A binder for this response regulator from Burkholderiales has to cover a surface where aliphatic side chains lie among acids and arginines, burying the former without stranding the latter. The binder here is a nanobody. Its structures and the binding effects of its mutations are all computed rather than measured.

Target: SAGLGQGSCFRLWLPYLPPSTPVLRTGNTADPSILKGLRVLLVDDSLEGLEGFRSLLELEGAQVRAESSPEAALEAASESEFDLILSDIGMPTMSGYELIAKLRELPACRVVPAIALTGFGREQDAAEALRAGFDAHLGKPVTLNALLVAIGGNLGKSSEY

Starting nanobody: QVKLEESGGGLVQAGGSLRLSCAASERDVRFFPMAWFRQAPGAEREFVAVIRFLSGRAYYADSVKGRFTISRDNAKVTVYLQMNNLKREDTAVYFCAVRRRGAGGFSASSYAYWGQGTQVTVSS

Predicted starting complex, target first:
């Protein structure tokens, strides 16, 4: 058996997640349609990981700006507006912690939700991610479902789905 | 078309409290920051508070820090503004807004969708 039960491939540091319940409530917060039209800044210095996750998000209708360096991400954020930031932590030259702090200095990014993408053994440092300016973290490799749970981890409002 | 419906305004004595709510008609807005602005007679709209999705991190105008608290109920896609220790200077129409574009979360130009407003009147 894996550590905390069956879901050993990632951990969510969001405020208290409800027990696993089908997303059949009056609103569906884990619905992939949630990504349609969402402008995403994706930062990861691993080109293979970057392209894979970008393609996954784009298949669901997101508009992804994928940057392989924190410097390029800062330039992208100064040129364009985003609805969600996804950033690796362990990057050369400038860590994801330093990157998010700088992004929060930009008025357009101050209120944008940001999720840290963490590698091995760093999943327990959620407090550091929050202090740096992230709102949540996800363990790599990030699956589409893990992302959808993180951004839709509330009960949704009744709607015409 | 996103529709925002504010409620909870009214007449209150100075020192009193009110709680405003704003319900969104569309669930896809729950990802975006939701904010309160206010407009006193003859003045421009001014920022009051904004709350970020996920962490619930909130930001306030200096004039209301410590007295107002913004919160949200993501299940209902509703944002609230708890206003305590109200002053005559707080008299205004209060607007709920949802961000989609703009230069930052504190400027009215950053918000694309607005409610009709709810009047708050603070008497002596």
């Amino acid at each position: 058996s894996a550590g905390l039960g069956q879901g050993s491939c990632f951990r969510l540091w969001l405020p208290y997640l409800p027990p696993s319940t089908p997303v059949l409530r009056t609103g569906n917060t884990a619905d992939p349609s949630i990504l349609k039209g969402l402008r995403v800044l994706l930062v990861d210095d691993s080109l293979e990981g970057l392209e894979g996750f970008r393609s996954l998000l784009e298949l669901e209708g997101a508009q992804v700006r994928a940057e392989s360096s924190p410097e390029a991400a800062l330039e992208a954020a100064s040129e364009s507006e985003f609805d969600l930031i996804l950033s690796d932590i362990g990057m050369p030259t400038m860590s994801g912690y330093e990157l998010i702090a700088k992004l929060r200095e930009l008025p357009a990014c101050r209120v944008v939700p940001a999720i840290a993408l963490t590698g091995f053994g760093r999943e327990q440092d959620a407090a550091e991610a929050l202090r740096a300016g992230f709102d949540a973290h996800l363990g790599k490799p990030v699956t589409l479902n893990a992302l959808l749970v993180a951004i839709g981890g509330n009960l949704g409002k009744s709607s015409e789905y | 078309q996103v529709k925002l419906e504010e409620s909870g305004g009214g007449l209150v004595q100075a020192g009193g409290s009110l709680r405003l709510s704003c319900a969104a008609s569309e669930r896809d807005v729950r990802f975006f920051p939701m904010a309160w602005f206010r407009q006193a007679p003859g003045a421009e709209r001014e920022f009051v508070a904004v709350i970020r999705f996920l962490s619930g991190r909130a930001y306030y105008a200096d004039s209301v820090k410590g007295r107002f608290t913004i919160s949200r109920d993501n299940a209902k896609v509703t944002v609230y503004l708890q206003m305590n220790n109200l002053k005559r200077e707080d008299t205004a129409v209060y607007f709920c807004a949802v961000r989609r574009r703009g230069a930052g979360g504190f400027s009215a130009s950053s918000y694309a969708y607005w409610g009709q407003g709810t009047q708050v009147t603070v008497s002596s």

Numbering is sequential along each chain, with no antibody scheme. At the start, the binder's CDR1 lies on the target's Ile34, Leu38, Val111 and Ile151, its CDR2 around the target's Asp135, and its CDR3 beside the target's Arg110. Each step mutates the binder and is compared with the parent sequence, the best design so far.

With Gly104Asn/Gly105Asp/Phe106Leu, the binder is expected to bind less tightly. These CDR3 glycines skim the target's Pro107, Ala108 and Val111, while the phenylalanine rests on its Arg110. The variant has no reliable pose, so the cause is uncertain, though replacing glycines may restrict the loop.

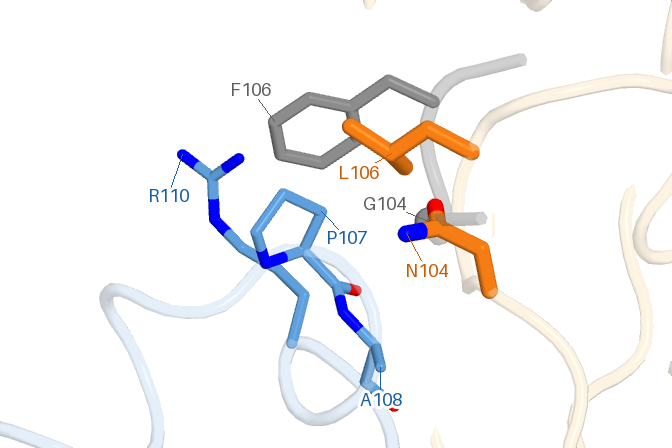
Gly104Asn and Phe106Leu near the target's Pro107, Ala108 and Arg110, with old side chains gray, new ones orange and target residues blue. These views use one predicted model apiece and draw its polar contacts as dashes; some don't hold up in repeat predictions, and the text doesn't count them.

Swapped into the parent sequence, Gly104Val alone is predicted to impair binding severely. Again no dependable pose emerges. Both replacements at this position fare poorly, suggesting little room beside the target's Pro107 and Ala108, or a backbone turn that needs glycine.

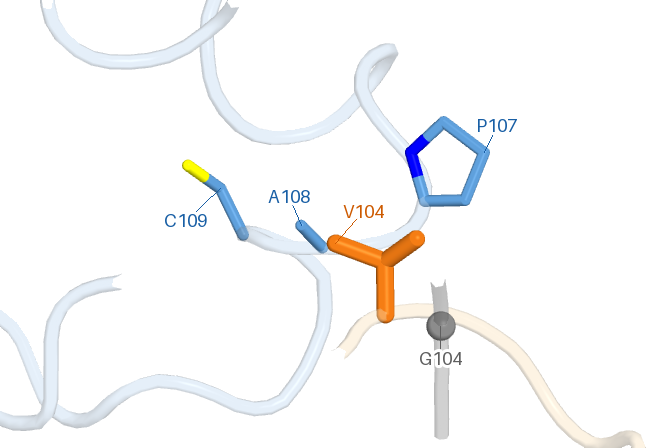
Gly104Val, overlaid on the parent's pose, with the target's Pro107, Ala108 and Cys109.

The Phe31His/Gly102Ser/Ala103Leu variant is a drop, predicted to bind far worse. CDR1's Phe31 covers the target's Ile34 and Ile151, which may suit polar histidine poorly. The two CDR3 positions only graze the target's Glu81. Without a credible pose, the effects cannot be separated.

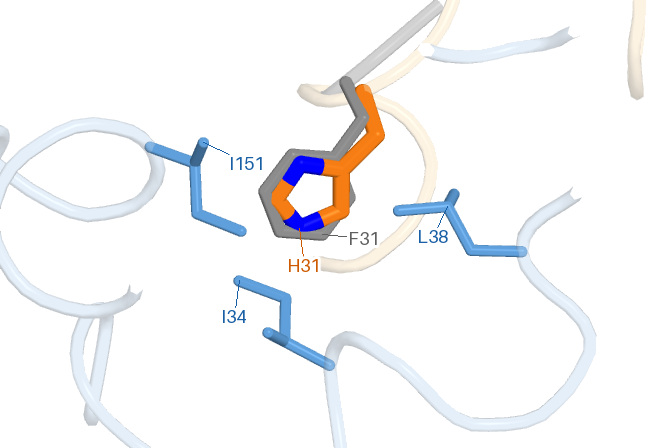
Phe31His, overlaid on the parent's pose, with the target's Ile34, Leu38 and Ile151.

The Arg30Glu/Ser55Arg variant's predicted affinity decreases sharply, and its placement is uncertain. CDR1's Arg30 has no lasting contact to lose, but CDR2's Ser55 hydrogen-bonds to the target's Asp135. Arginine complements that charge yet may be too long for serine's place.

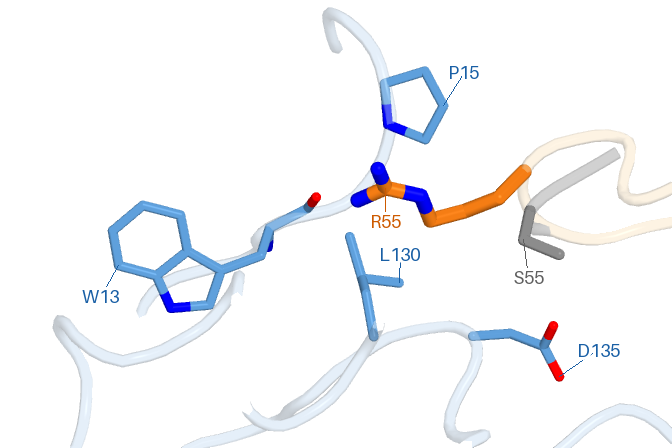
Ser55Arg, overlaid on the parent's pose, with the target's Leu130 and Asp135.

With Arg27Thr/Gly105Pro, the binder is expected to bind more tightly, and this becomes the parent sequence. CDR1 position 27 loses a faint touch on the target's Tyr161. In CDR3, proline packs against the target's Pro107 and Val111, which glycine only skimmed, plausibly adding nonpolar surface and rigidity. The pose shifts, and the binder's Phe106 stops packing on the target's Arg110.

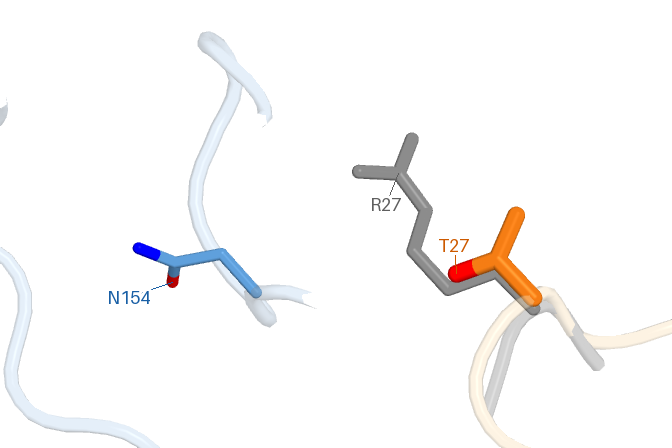
Arg27Thr near the target's Asn154, with the old binder overlaid on the new pose.

Introduced together, Thr27Arg/Arg30His/Phe31Ile is predicted to boost binding, and all three CDR1 mutations carry forward. The restored arginine makes no stable contact. Position 30 leaves the target's Tyr161 to hydrogen-bond with its Ile151 backbone and pack on Gly152 and Leu155. As the pose moves, position 31 keeps the target's Ile151 and trades Leu84 and Pro113 for Ile34 and Leu38, an aliphatic match for isoleucine.

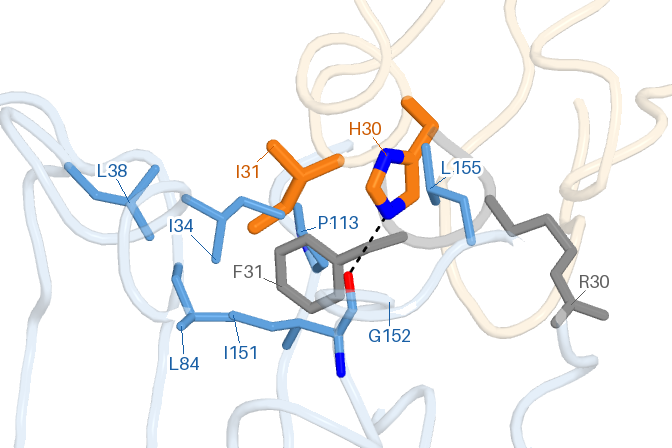
Arg30His and Phe31Ile with the target's Ile34, Leu38, Ile151, Gly152 and Leu155.

The Pro33Thr/Phe53Leu variant is a keeper, predicted to bind better, and becomes the parent sequence. CDR1's new threonine retains packing on the target's Val111 and adds a hydrogen bond to its backbone, which proline cannot donate. That may outweigh CDR2 position 53 losing the target's Pro113 and Ile151. The binder resettles, with its Phe32 reaching the target's Pro113 and its Ile31 leaving Ile34 and Leu38.

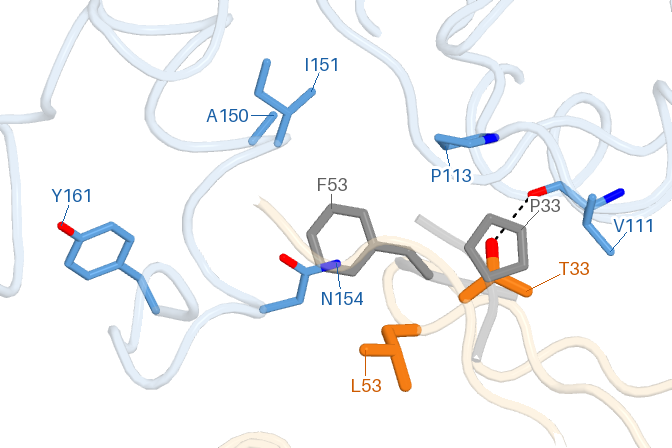
Pro33Thr and Phe53Leu with the target's Val111, Pro113 and Ile151.

The Pro105Gly variant's predicted affinity decreases. Packing on the target's Pro107 and Val111 dwindles to a brush with Val111. The shifted pose gives the binder's Arg99 a salt bridge to the target's Asp83, apparently insufficient compensation. This lone reversion supports a contribution from proline itself.

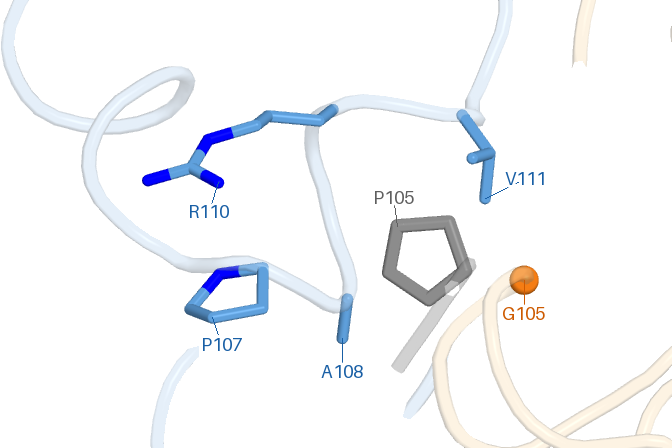
Pro105Gly with the target's Pro107, Arg110 and Val111.

With Arg101Asn/Gly102Asn, the binder is expected to bind much less tightly. CDR3's Arg101 packs against the target's Arg39 despite their like charges, whereas asparagine scarcely reaches it. Asn102 only grazes the target's Glu81 and Asp83, and the pose shifts. Lost reach or lost glycine flexibility may outweigh any relief from repulsion.

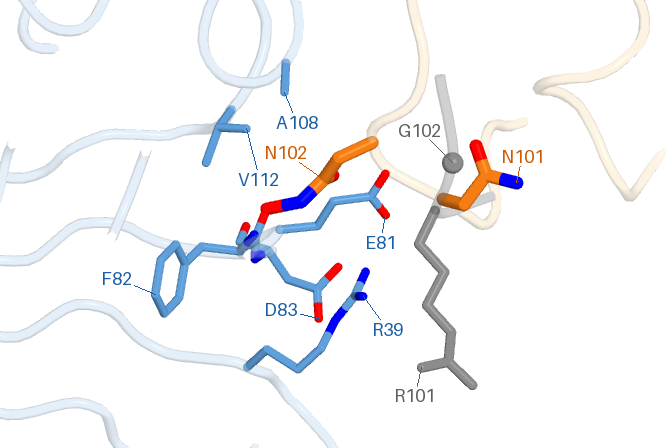
Arg101Asn and Gly102Asn with the target's Arg39, Glu81 and Asp83.

Placed in the parent sequence, Arg52Met/Leu54Arg is predicted to impair binding heavily, leaving no trustworthy pose. CDR2's Arg52 forms a salt bridge with the target's Asp135 and hydrogen bonds to its Arg110 and Gly133 backbones, which methionine's side chain cannot replace. Leu54Arg also puts charge where leucine packs on the target's Ile115. Either could be costly.

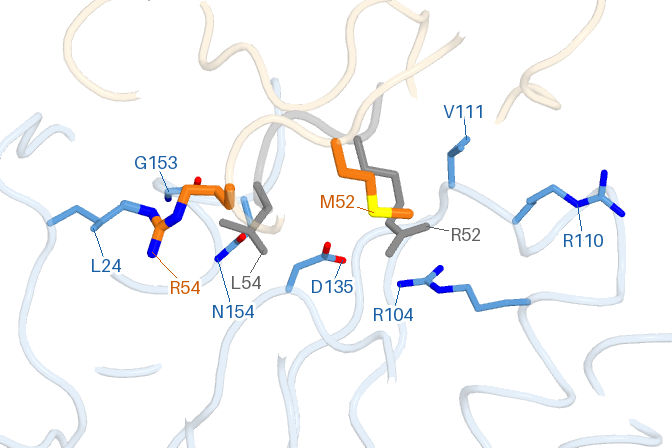
Arg52Met and Leu54Arg with the target's Arg104, Arg110, Val111 and Asp135.

The His30Trp/Phe32Tyr/Leu54Ala variant is a drop, with far weaker predicted binding and no settled pose. His30 sits against the target's Ile34 and Leu155, and Phe32 against its Leu38 and Pro113. Extra bulk or a hydroxyl may fit badly there, while alanine offers less surface to the target's Ile115.

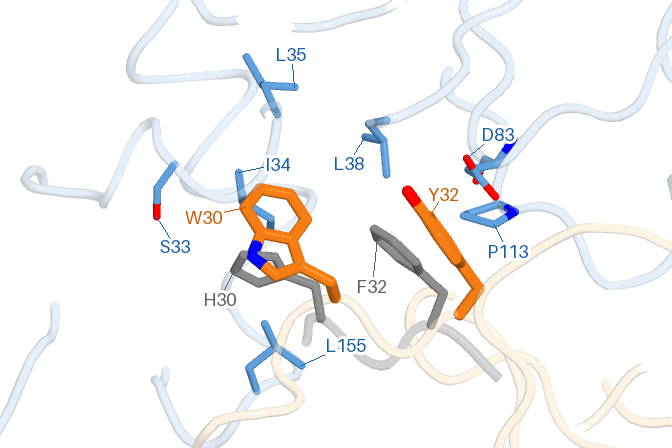
His30Trp and Phe32Tyr, overlaid on the parent's pose, with the target's Ile34, Leu38, Pro113 and Leu155.

The Arg27Glu/Leu54Ala variant's predicted affinity falls steeply, again without a reliable pose. Arg27 only brushes the target's Leu155 and Gly156, so losing Leu54's packing on the target's Ile115 and Asp135 seems the likelier cause. Position 54 is never changed alone, however, and the charge reversal may matter.

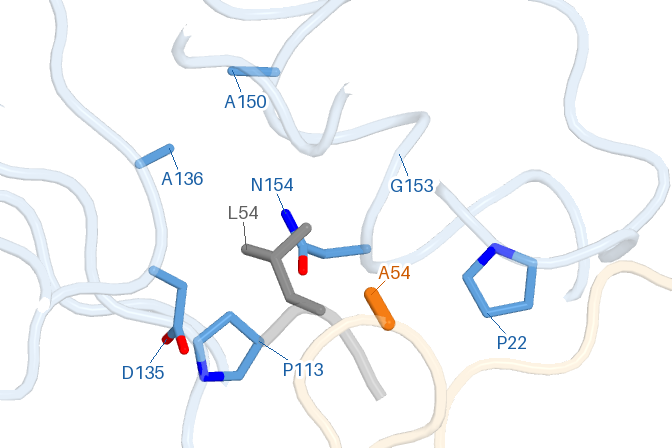
Leu54Ala with the target's Pro113, Asp135 and Ala136.

With Phe32Trp/Arg57Lys, the binder is expected to bind less tightly. Tryptophan keeps the target's Leu38 and Pro113, adds Ile34 and Ile151, and hydrogen-bonds to the Ile151 backbone. In CDR2, lysine loses arginine's hydrogen bond to the target's Leu130 backbone. That loss may dominate, or the larger ring may crowd CDR1, whose His30 leaves the target's Leu155.

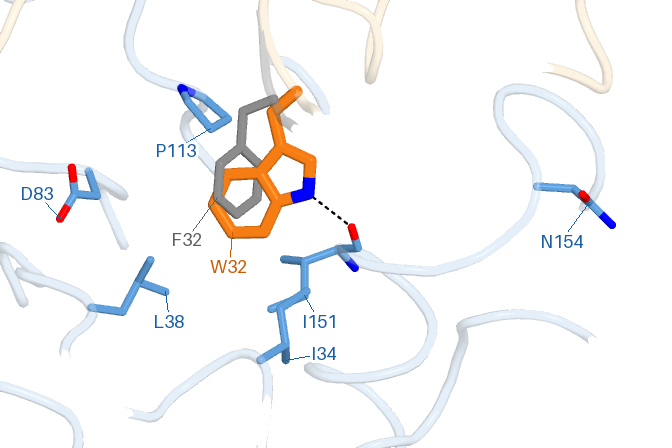
Phe32Trp with the target's Ile34, Leu38, Pro113 and Ile151.

Swapped into the parent sequence, Ile31Asn/Phe106Glu is predicted to weaken binding greatly. Position 31 moves from the edge of the target's Leu155 to its Asp83, and Glu106 forms a salt bridge with the target's Arg110. The pose shifts, however, pulling the binder's Phe32 off the target's Leu38 and Pro113. New ion pairs seem a poor trade for that hydrophobic packing.

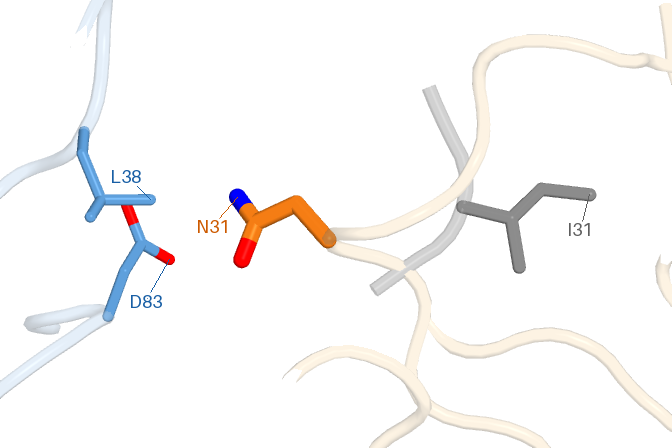
Ile31Asn with the target's Leu38 and Asp83, the old binder overlaid on the new pose.

The Tyr59Asn variant is a keeper, predicted to bind better, and becomes the parent sequence. This CDR2 position gives up packing on the target's Arg110 and merely grazes its Val111, so its own contacts do not explain the gain. The smaller residue may let the loops settle: the binder's Leu54 gains the target's Ala136, and its Arg101 packs on the target's Glu81 and pairs with Asp83.

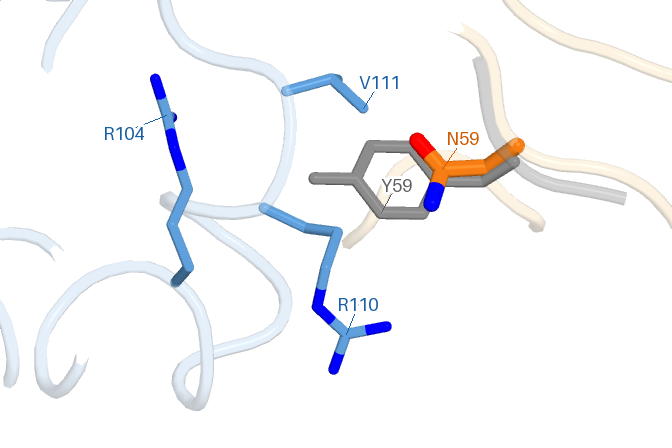
Tyr59Asn with the target's Arg104, Arg110 and Val111.

The Arg57Met/Ala103Ser/Pro105Gly variant's predicted affinity decreases greatly. Methionine loses the hydrogen bond to the target's Leu130, and serine makes only glancing contacts. Glycine exchanges proline's packing on the target's Arg110 and Val111 for a backbone hydrogen bond to its Pro107. The result agrees with the earlier losses on replacing Arg57 or Pro105, without apportioning the cost.

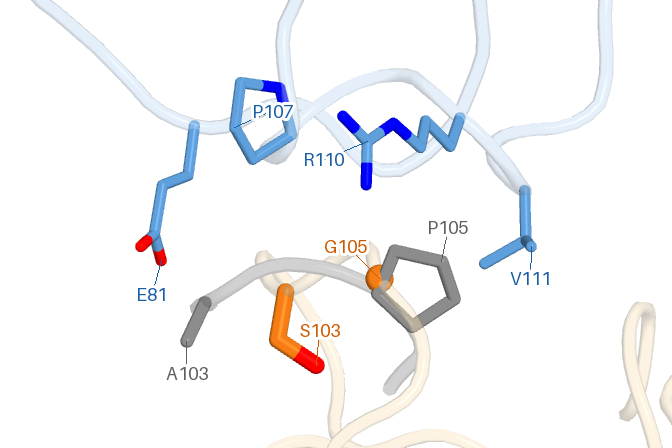
Ala103Ser and Pro105Gly with the target's Glu81, Pro107, Arg110 and Val111.

The best design overall carries Arg30His/Phe31Ile/Pro33Thr/Phe53Leu/Tyr59Asn/Gly105Pro. It is predicted to bind far better than the start, with a confidently modelled interface.

Final nanobody: QVKLEESGGGLVQAGGSLRLSCAASERDVHIFTMAWFRQAPGAEREFVAVIRLLSGRANYADSVKGRFTISRDNAKVTVYLQMNNLKREDTAVYFCAVRRRGAGPFSASSYAYWGQGTQVTVSS

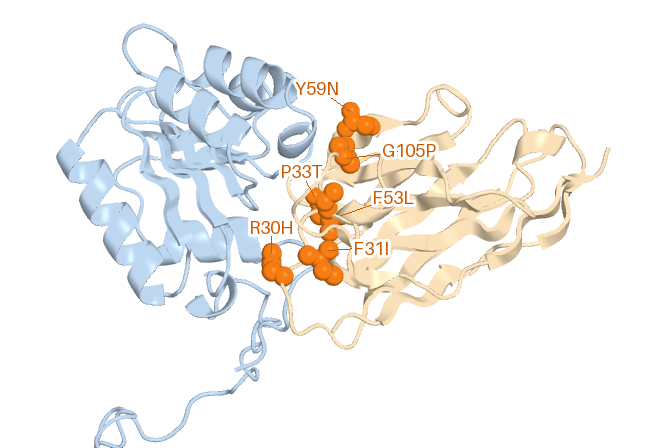
The final complex, with the target pale blue, the binder pale orange and side chains that differ from the start as orange spheres.

The predictions favor a binder that covers the target's nonpolar patches and hydrogen-bonds to the backbone around them. In CDR1, that means His30 by the target's Ile34 and Ile151, aliphatic Ile31 on its Leu155, Phe32 on its Leu38 and Pro113, and Thr33 on its Val111. In CDR2, the target's Asp135 takes a salt bridge from Arg52 and a hydrogen bond from the small Ser55, while Leu54 covers the target's Ile115, Arg57 reaches its Leu130 backbone, and asparagine is preferred to tyrosine at 59. CDR3 does best with Arg101 pairing with the target's Asp83, glycine at 104, and Pro105 against the target's Val111.

The predictions disfavor valine at 104 and a return to glycine at 105, each tested alone. Combined mutations caution, less firmly, against polar residues at 31, larger rings at 32, shortening or charging Leu54, replacing the contact arginines, and gaining salt bridges at the expense of hydrophobic packing.